# A nanobody on a DUF5615 domain protein: reading the interface

The residue that gives this site its character is a leucine near the end of a target helix. It is greasy and has polar, charged neighbors, and several parts of the binder converge on it. The target is a DUF5615 domain-containing protein from a Pyrinomonadaceae bacterium, and the binder is a nanobody (VHH). Both the structures and the binding effects on this page are computed predictions; none has been measured.

Target sequence: MKKKILLDHCLDWRLERYLPGHKVVTALDMGWDKVKNGALLSLAEGESFEVFITADQNLQYQQNLSGRTISIIVLVTQRNVLASLIPLAPKVLLTLETIQPGELVEVSA

Starting nanobody: QVQLQESGGGLVQAGGSLRLSCAASGRTDSINATGWFRKAPGKEREFVAAIGRFSDRPYYADSVKGRFAFSRDNAKNTVYLQMNSLKPEDTAVYYCVAESRSYYNAIVAKVDLYWGQGTQVTVSS

The predicted pose of the binder on its target:
Amino acid sequence: MKKKILLDHCLDWRLERYLPGHKVVTALDMGWDKVKNGALLSLAEGESFEVFITADQNLQYQQNLSGRTISIIVLVTQRNVLASLIPLAPKVLLTLETIQPGELVEVSA
Amino acid sequence: QVQLQESGGGLVQAGGSLRLSCAASGRTDSINATGWFRKAPGKEREFVAAIGRFSDRPYYADSVKGRFAFSRDNAKNTVYLQMNSLKPEDTAVYYCVAESRSYYNAIVAKVDLYWGQGTQVTVSS
């Protein structure tokens, strides 16, 4: 299923090249690079984003996801650089086929 | 533990067809999605197609859309990739992959992937 995906501004935008067939927009491109997590999720839902991809491993402890329409994929790496993110793309692509509204899925190597 | 075994690869002339199979065994009740990737020499591994466990709508890479058809037989724990109108550019080792989820609670999960050993597809011009 083609998804509208918001990439957290802290992730390398070139990750989009490894998510073919999805519509990927960065938080920076939306002008949301300074917006905090709860407000960011609400803004993303208002623009019909279906998935938020982030490296923030603490998001689940800070936000109540129950009832949200957006899903979250948390990328877990030792280093937040493109070379460390690329190997996660197969997991992200498979996760996108089954992720449900309000669900948070951690993706690591 | 999930084990995947691909079959059906081979040599075919351009314009021809092949059907790949991927049989799953082990903890197959834990599989949430199944897919295909391919690896050609000198290239990075490329996504081909995937389907969610409860979905009837496969997702395809643009390079294969309209030529490849992904299907599933739940009774046999097997997925298939029908490859039509094959081109030399489709030459690769094709890997079946299964996604498994482990939930921490009702909404938070982590994922693991299980890969098959791969099956060679060679398309001659």
């Amino acid at each position: 299923m083609k998804k509208k995906i918001l990439l957290d501004h802290c992730l390398d935008w070139r990750l989009e090249r490894y998510l073919p067939g999805h519509k990927v927009v960065t938080a920076l491109d939306m002008g949301w690079d300074k917006v905090k997590n709860g407000a960011l999720l609400s803004l993303a839902e208002g623009e019909s984003f279906e998935v938020f991809i982030t490296a923030d491993q603490n998001l689940q402890y800070q936000q109540n996801l129950s009832g949200r329409t957006i899903s979250i994929i948390v990328l877990v790496t030792q280093r937040n650089v493109l070379a460390s993110l690329i190997p996660l793309a197969p997991k992200v692509l498979l996760t996108l086929e089954t992720i449900q509204p309000g669900e948070l899925v951690e993706v690591s190597a | 533990q999930v084990q995947l075994q691909e079959s059906g690869g081979g040599l075919v002339q351009a314009g021809g067809s092949l059907r790949l199979s991927c049989a799953a065994s082990g903890r197959t009740d834990s599989i949430n999605a199944t897919g295909w990737f391919r690896k050609a020499p000198g290239k990075e591994r490329e996504f081909v197609a995937a389907i969610g466990r409860f979905s009837d709508r496969p997702y395809y890479a643009d390079s294969v859309k309209g030529r490849f058809a992904f299907s599933r037989d739940n009774a046999k724990n097997t997925v298939y990739l029908q490859m039509n109108s094959l081109k030399p550019e489709d030459t690769a080792v094709y890997y079946c992959v299964a996604e498994s989820r482990s939930y921490y609670n009702a909404i938070v999960a982590k994922v693991d992937l299980y890969w098959g050993q791969g099956t060679q597809v060679t398309v001659s011009s």

Numbering is sequential along each chain as shown, not an antibody scheme.

## The site around L94

The leucine is target L94. With P90, K91 and L93 it forms a mostly apolar helical patch, and T95, E97 and T98 add polar groups further along. Beside the helix runs a target strand, L104 to V107, with E103 just before it. A separate loop region holds M1, P20, G21 and H22.

In the starting model, binder framework residues F37, F47 and W115 cover the apolar patch, helped by V97 and L113 of CDR3. CDR3 also pairs backbone to backbone with the target strand, through I107, A109 and V111. Its E99 and R101 reach the polar end of the helix, and R101 forms a salt bridge with target E103. CDR2 reaches the M1 and G21 region through Y59.

## CDR3 and CDR1 against the helix

Introduce L113H, late in CDR3, and what you get is no real shift in predicted binding. L113 packs on target P90, K91 and L94; H113 keeps K91 and L94 but loses P90. Nearby, F37 loses L94, V111 loses K91, and R101 loses a hydrogen bond to the backbone of T95, while E99 gains packing on T95. Histidine's ring can still cover part of the apolar surface, which may be why the change is tolerated. The working design keeps L113.

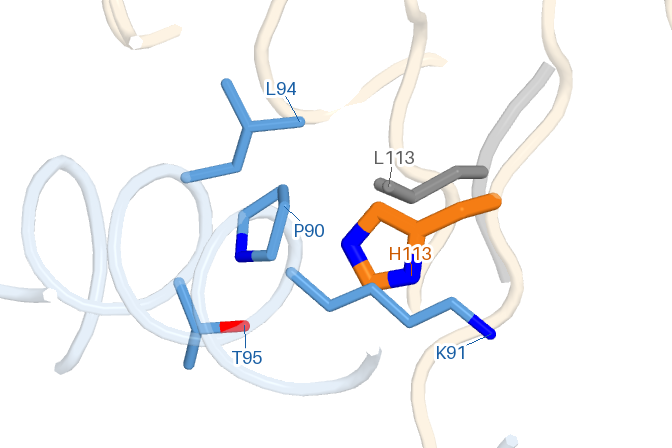
Close-up of L113H, with the old side chain in gray, the new one in orange and target residues P90, K91, L94 and T95 in blue. Only one of the repeated predictions is pictured each time, with dashes for its possible hydrogen bonds; the text goes by what most predictions agree on, which may be fewer bonds.

Computed A33Y vs. the working design: strongly negative for binding. A33 sits in CDR1, where its small side chain only grazes target L94 and T98. The model cannot place Y33 with confidence, so the contacts do not show what goes wrong. Tyrosine is far larger than alanine, and a plausible inference is that it does not fit here. A33 stays.

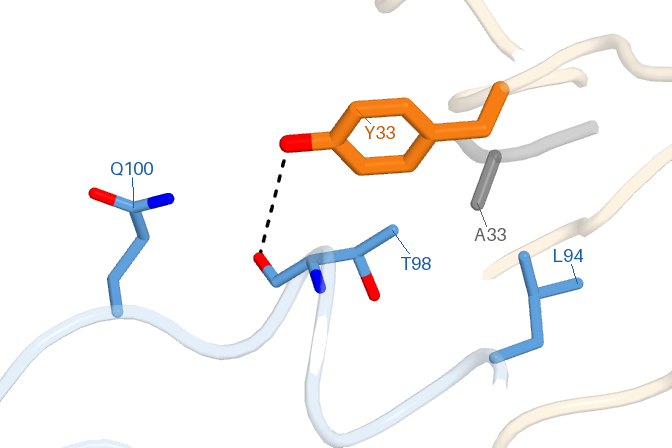
Close-up of A33Y, with target residues L94, T98 and Q100.

Scoring V111E suggests poorer binding to the target. V111, in CDR3, packs on K91, V105 and V107, and its backbone pairs with that of E106. E111 keeps the pairing and the packing on K91 and V107, and adds a hydrogen bond to T95, but it loses V105. Other contacts go too: F37 with L93, E99's hydrogen bond to T95, and L113 with P90. The likely reason is that a charged side chain is a poor substitute for an apolar one between two target valines. V111 is retained.

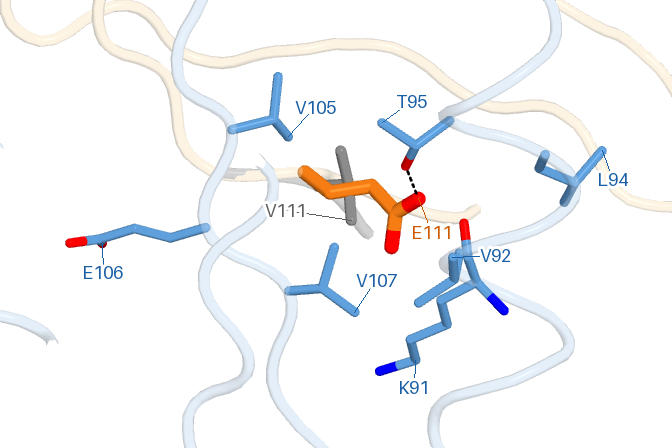
Close-up of V111E, with target residues K91, V92, L94, T95, V105, E106 and V107.

## CDR2 at the M1 and G21 region

Introduce Y59L in CDR2 and what you get is a predicted improvement in binding. Y59 packs on M1, G21, H22 and E97, and its side chain hydrogen-bonds to the backbone of P20 and G21. L59 gives up both hydrogen bonds and the M1 contact, but still packs on G21, H22 and E97, while F47 gains packing on P20. Counting contacts would not have foretold this. One inference is that leucine, being apolar, avoids the cost of burying a polar hydroxyl. L59 enters the working design.

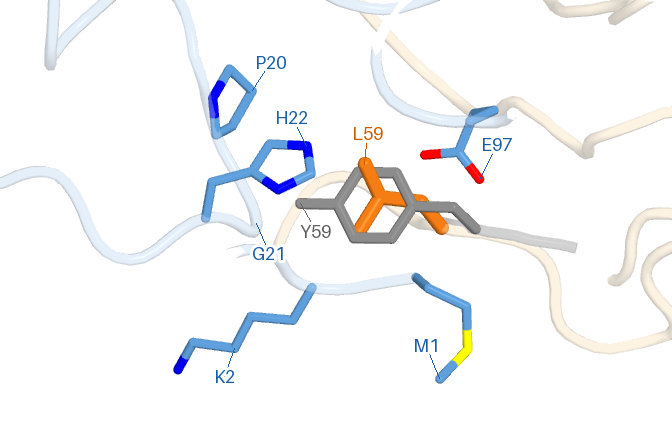
Close-up of Y59L, with target residues M1, K2, P20, G21, H22 and E97.

## The target strand and the CDR1 loop

Computed I107N vs. the working design: flat for binding. I107 is a CDR3 residue whose side chain packs on target L65 while its backbone pairs with L104. N107 loses the L65 packing and keeps the backbone pairing. The side chain therefore seems to add little, perhaps because asparagine is polar enough to sit comfortably without that contact. The working design keeps I107.

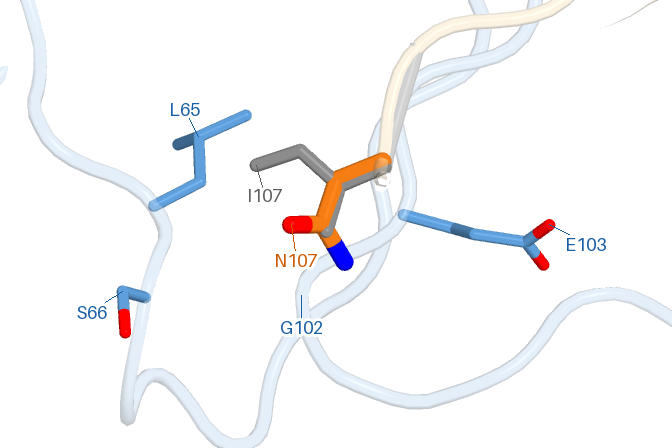
Close-up of I107N, with target residues L65, S66, G102 and E103.

Scoring T34Y suggests essentially unchanged binding to the target. T34 is a CDR1 residue at the margin of the interface, with only a glancing approach to L94. Y34 has much the same approach despite its larger aromatic ring. With so little contact before or after, a flat prediction is unsurprising. T34 remains.

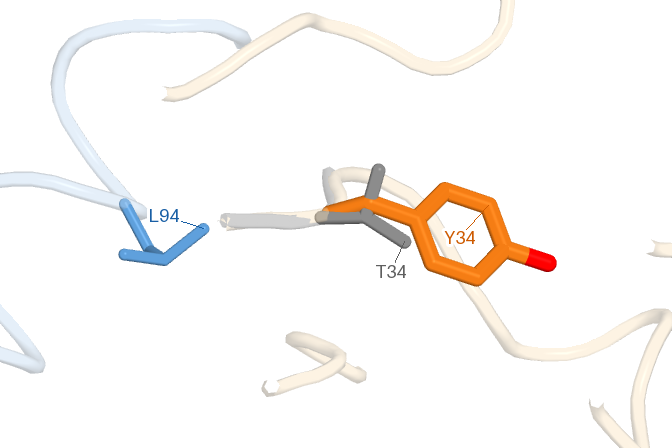
Close-up of T34Y, with target residue L94.

Introduce N32D, also in CDR1, and what you get is a predicted improvement in binding. The residue itself hardly changes its contacts: N32 and D32 both lie only lightly against T98. The differences are elsewhere. E99 gains packing on T95 and a hydrogen bond to its backbone, while R101 loses its own hydrogen bond to that backbone and its packing on V105, and V111 loses its pairing with E106. The substitution adds a negative charge, but these mixed contacts do not explain the gain. The working design now carries D32 along with L59.

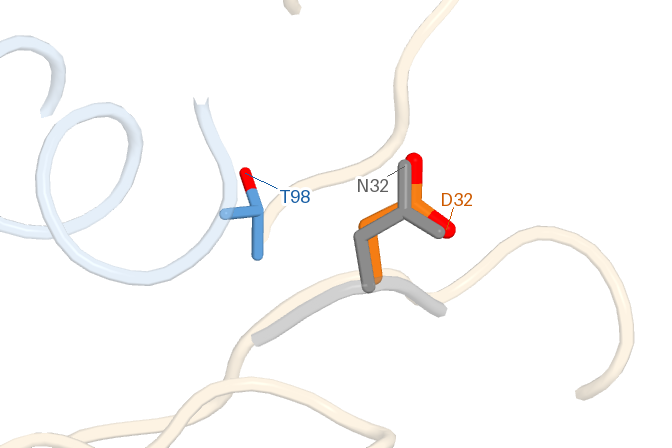
Close-up of N32D, with target residue T98.

## CDR2 and the CDR3 tip together

Computed L59R, V97D and R101I together vs. the working design: strongly negative for binding. In CDR2, R59 looks well connected: it forms a salt bridge with E97, hydrogen bonds to H22 and to the backbone of M1 and G21, and packs on M1, H22 and E97. In CDR3, V97 packs on L94, but D97 scarcely meets it. R101 has a hydrogen bond to T98 and a salt bridge with E103; I101 keeps only packing on T98. F37 also loses L94, and V111 loses V105. A charge in place of valine beside L94 is a plausible contributor, but the three substitutions cannot be separated. None is carried forward.

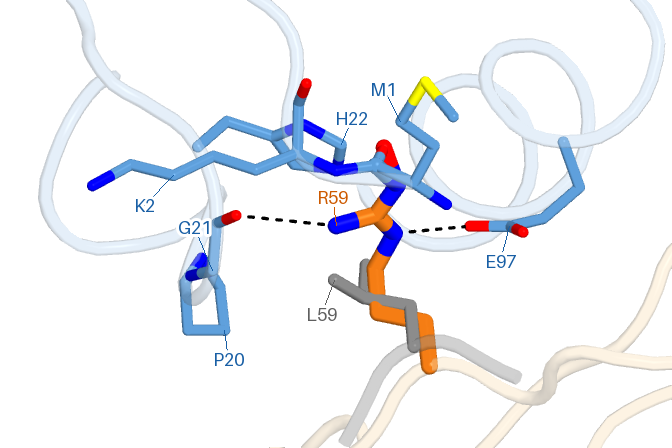
Close-up of L59R, with target residues M1, K2, P20, G21, H22 and E97.

Scoring I107N, this time in the design carrying L59 and D32, suggests about the same binding to the target. As in the earlier background, the packing on L65 disappears and the backbone pairing with L104 remains. The repeat supports the inference that the apolar side chain is not essential here. I107 stays in place.

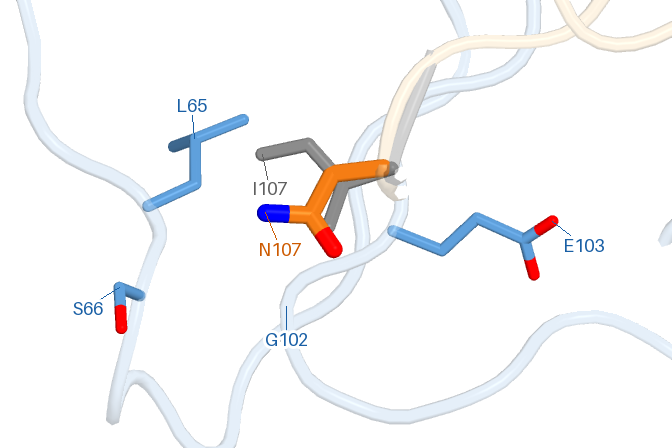
Close-up of I107N in the later background, with target residues L65, S66, G102 and E103.

Introduce A33K, A98L and E99Q together and what you get is a large predicted decline in binding. A33, in CDR1, packs on L94; A98, in CDR3, just brushes it. E99 packs on L94 and T95 and hydrogen-bonds to T95 through both its side chain and its backbone. None of the three new side chains is placed confidently, so the model offers no contact-level explanation and no way to assign blame. The working design is unchanged.

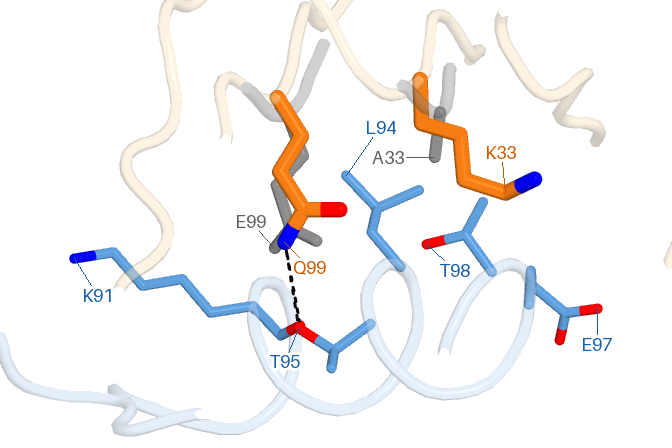
Close-up of E99Q and A33K, with target residues K91, L94, T95, E97 and T98.

## The CDR3 tip at L94, T95 and T98

Computed E99L vs. the working design: flat for binding. E99 combines packing on L94 and T95 with two hydrogen bonds to T95. L99 keeps the packing and loses both bonds. Around it, D32 gains T98 and L113 gains L94, while R101 loses its packing on T98 and V111 loses K91. Leucine's apolar character suits L94, which may offset the lost polar contacts. E99 is kept for now.

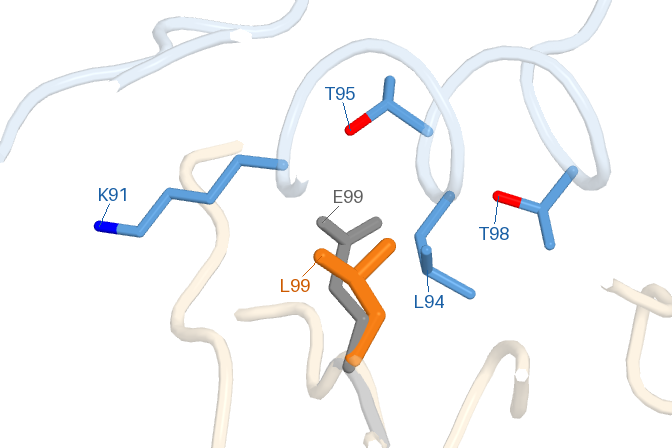
Close-up of E99L, with target residues K91, L94, T95 and T98.

Scoring N105G suggests unchanged binding to the target. N105 lies further along CDR3 and only skims target Q60; G105, with no side chain, has no lasting contact. R57 in CDR2 picks up packing on M1. So slight a contact probably contributes little. N105 is retained.

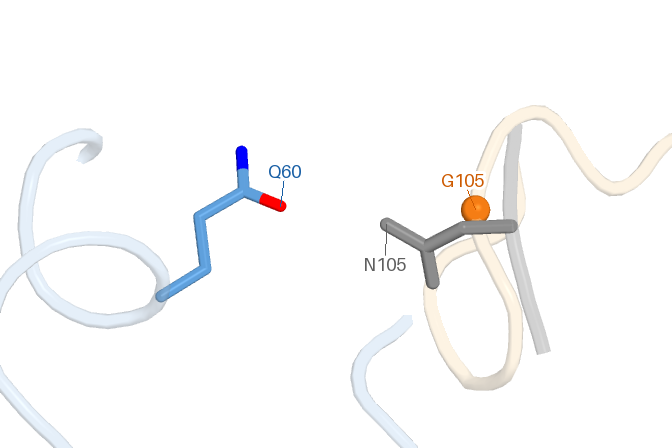
Close-up of N105G, with target residue Q60.

Introduce E99F and what you get is a large predicted decline in binding. F99 actually touches more of the helix than E99, packing on L94, T95 and T98, though it lacks the hydrogen bonds to T95. R101 gains a hydrogen bond to the backbone of T98, and V111 gains V107. Against that, A33 and F37 both lose L94. The bulk of the phenylalanine ring may be displacing these neighbors, since the smaller L99 is tolerated without the same hydrogen bonds. E99 stays.

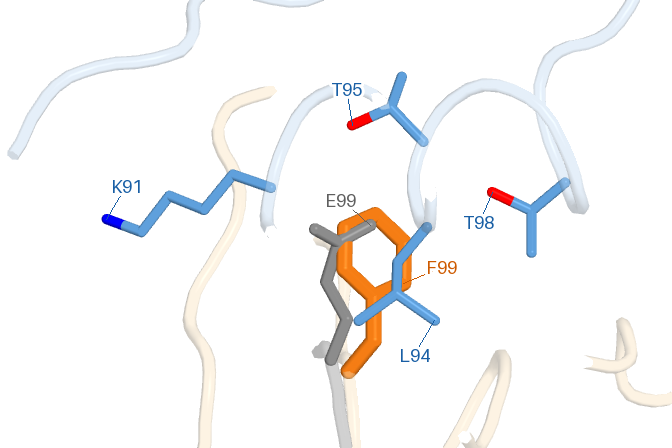
Close-up of E99F, with target residues K91, L94, T95 and T98.

## Across CDR2 and CDR3

Computed L59K, Y103H and V111Y together vs. the working design: strongly negative for binding. K59 in CDR2 adds packing on M1 and a hydrogen bond to the backbone of G21, and keeps G21, H22 and E97. In CDR3, Y103 hydrogen-bonds to and packs on E103, whereas H103 has no steady contact. V111 packs on K91 and V105; Y111 packs on T95 and V105, and its backbone hydrogen-bonds to K91. V108 gains E106, but I107 loses both L65 and its backbone pairing with L104. Weakened hold on the strand may matter, though no single substitution can be blamed. All three are dropped.

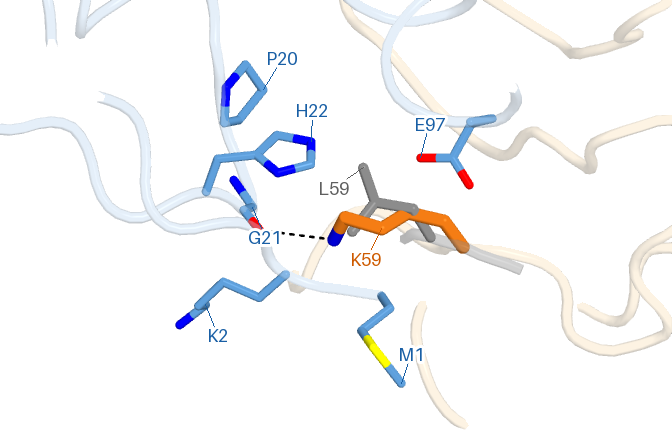
Close-up of L59K, with target residues M1, K2, P20, G21, H22 and E97.

Scoring F54Y, E99L and R101K together suggests better binding to the target. Position 54, in CDR2, has no steady target contact before or after. L99 packs on K91 and L94 in place of E99's polar contacts with T95. K101 keeps the positive charge, the salt bridge with E103 and the packing on T98, and now hydrogen-bonds to T98's backbone. D32 gains T98, while R57 and L59 gain M1. E99L alone was flat in this same background, so the gain must involve F54Y, R101K or the combination; the contacts do not say which. All three join the working design.

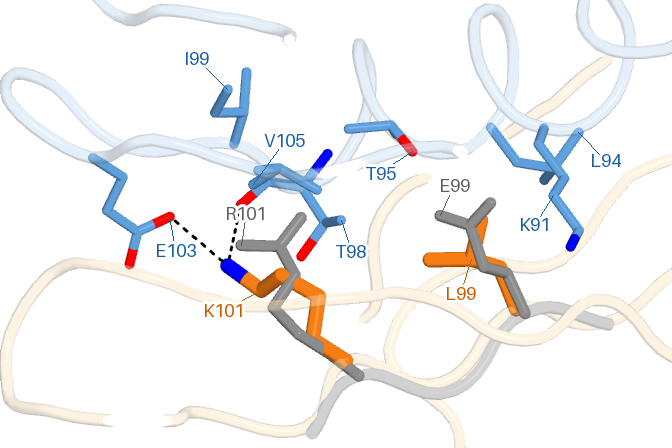
Close-up of R101K and E99L, with target residues K91, L94, T95, T98, I99, E103 and V105.

## The contact with E103

Introduce K101S and what you get is no clear shift in predicted binding. K101, in CDR3, holds the salt bridge with E103 and two contacts with T98; S101 has no steady target contact at all. Elsewhere, L59 gains E97 but loses M1, L99 loses K91, and Y104 gains a hydrogen bond to E106. A salt bridge can be worth little overall, because both charges must give up water to form it, and that may apply here. K101 remains.

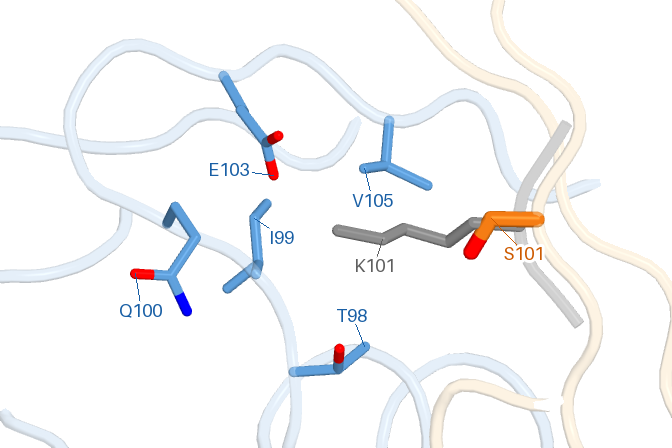
Close-up of K101S, with target residues T98, I99, Q100, E103 and V105.

## The resulting design

The best design differs from the start by N32D, F54Y, Y59L, E99L and R101K, and its predicted binding is far better than the starting nanobody's. Its modelled interface is confident, with F37, A33, V97, L99 and L113 all gathered on L94.

Final nanobody: QVQLQESGGGLVQAGGSLRLSCAASGRTDSIDATGWFRKAPGKEREFVAAIGRYSDRPLYADSVKGRFAFSRDNAKNTVYLQMNSLKPEDTAVYYCVALSKSYYNAIVAKVDLYWGQGTQVTVSS

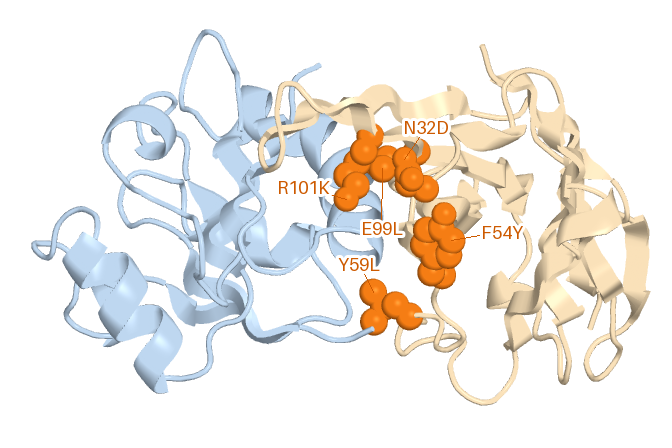
The whole final complex, with the target in pale blue, the binder in pale orange and the side chains that differ from the start as orange spheres.

## What this target wants from a binder

The predictions favor an apolar surface over P90, L93 and L94. F37, F47, V97 and W115 supply much of it, though only V97 was varied, and only in a combination. Position 113 accepts leucine or histidine.

Close to L94, size matters. Position 33 favors a small residue: tyrosine is strongly disfavored, and lysine appears only in a failed combination. Position 99 accepts glutamate or leucine but not phenylalanine; glutamine is unresolved.

At the M1 and G21 region, leucine is favored over tyrosine at position 59. Arginine and lysine make more polar contacts there, yet appear only in combinations predicted to be far worse, so their own effects are unknown.

Along the strand, position 111 favors valine over glutamate, with tyrosine untested on its own. Position 107 tolerates asparagine while its backbone pairing with L104 persists.

At the polar edge, aspartate is favored at position 32 for reasons the contacts leave open. Lysine at 101 can pair with E103, but serine is predicted to do about as well. The general caution is to avoid bulk near L94 and charge between the strand valines, and not to treat a longer list of contacts as a sign of stronger binding.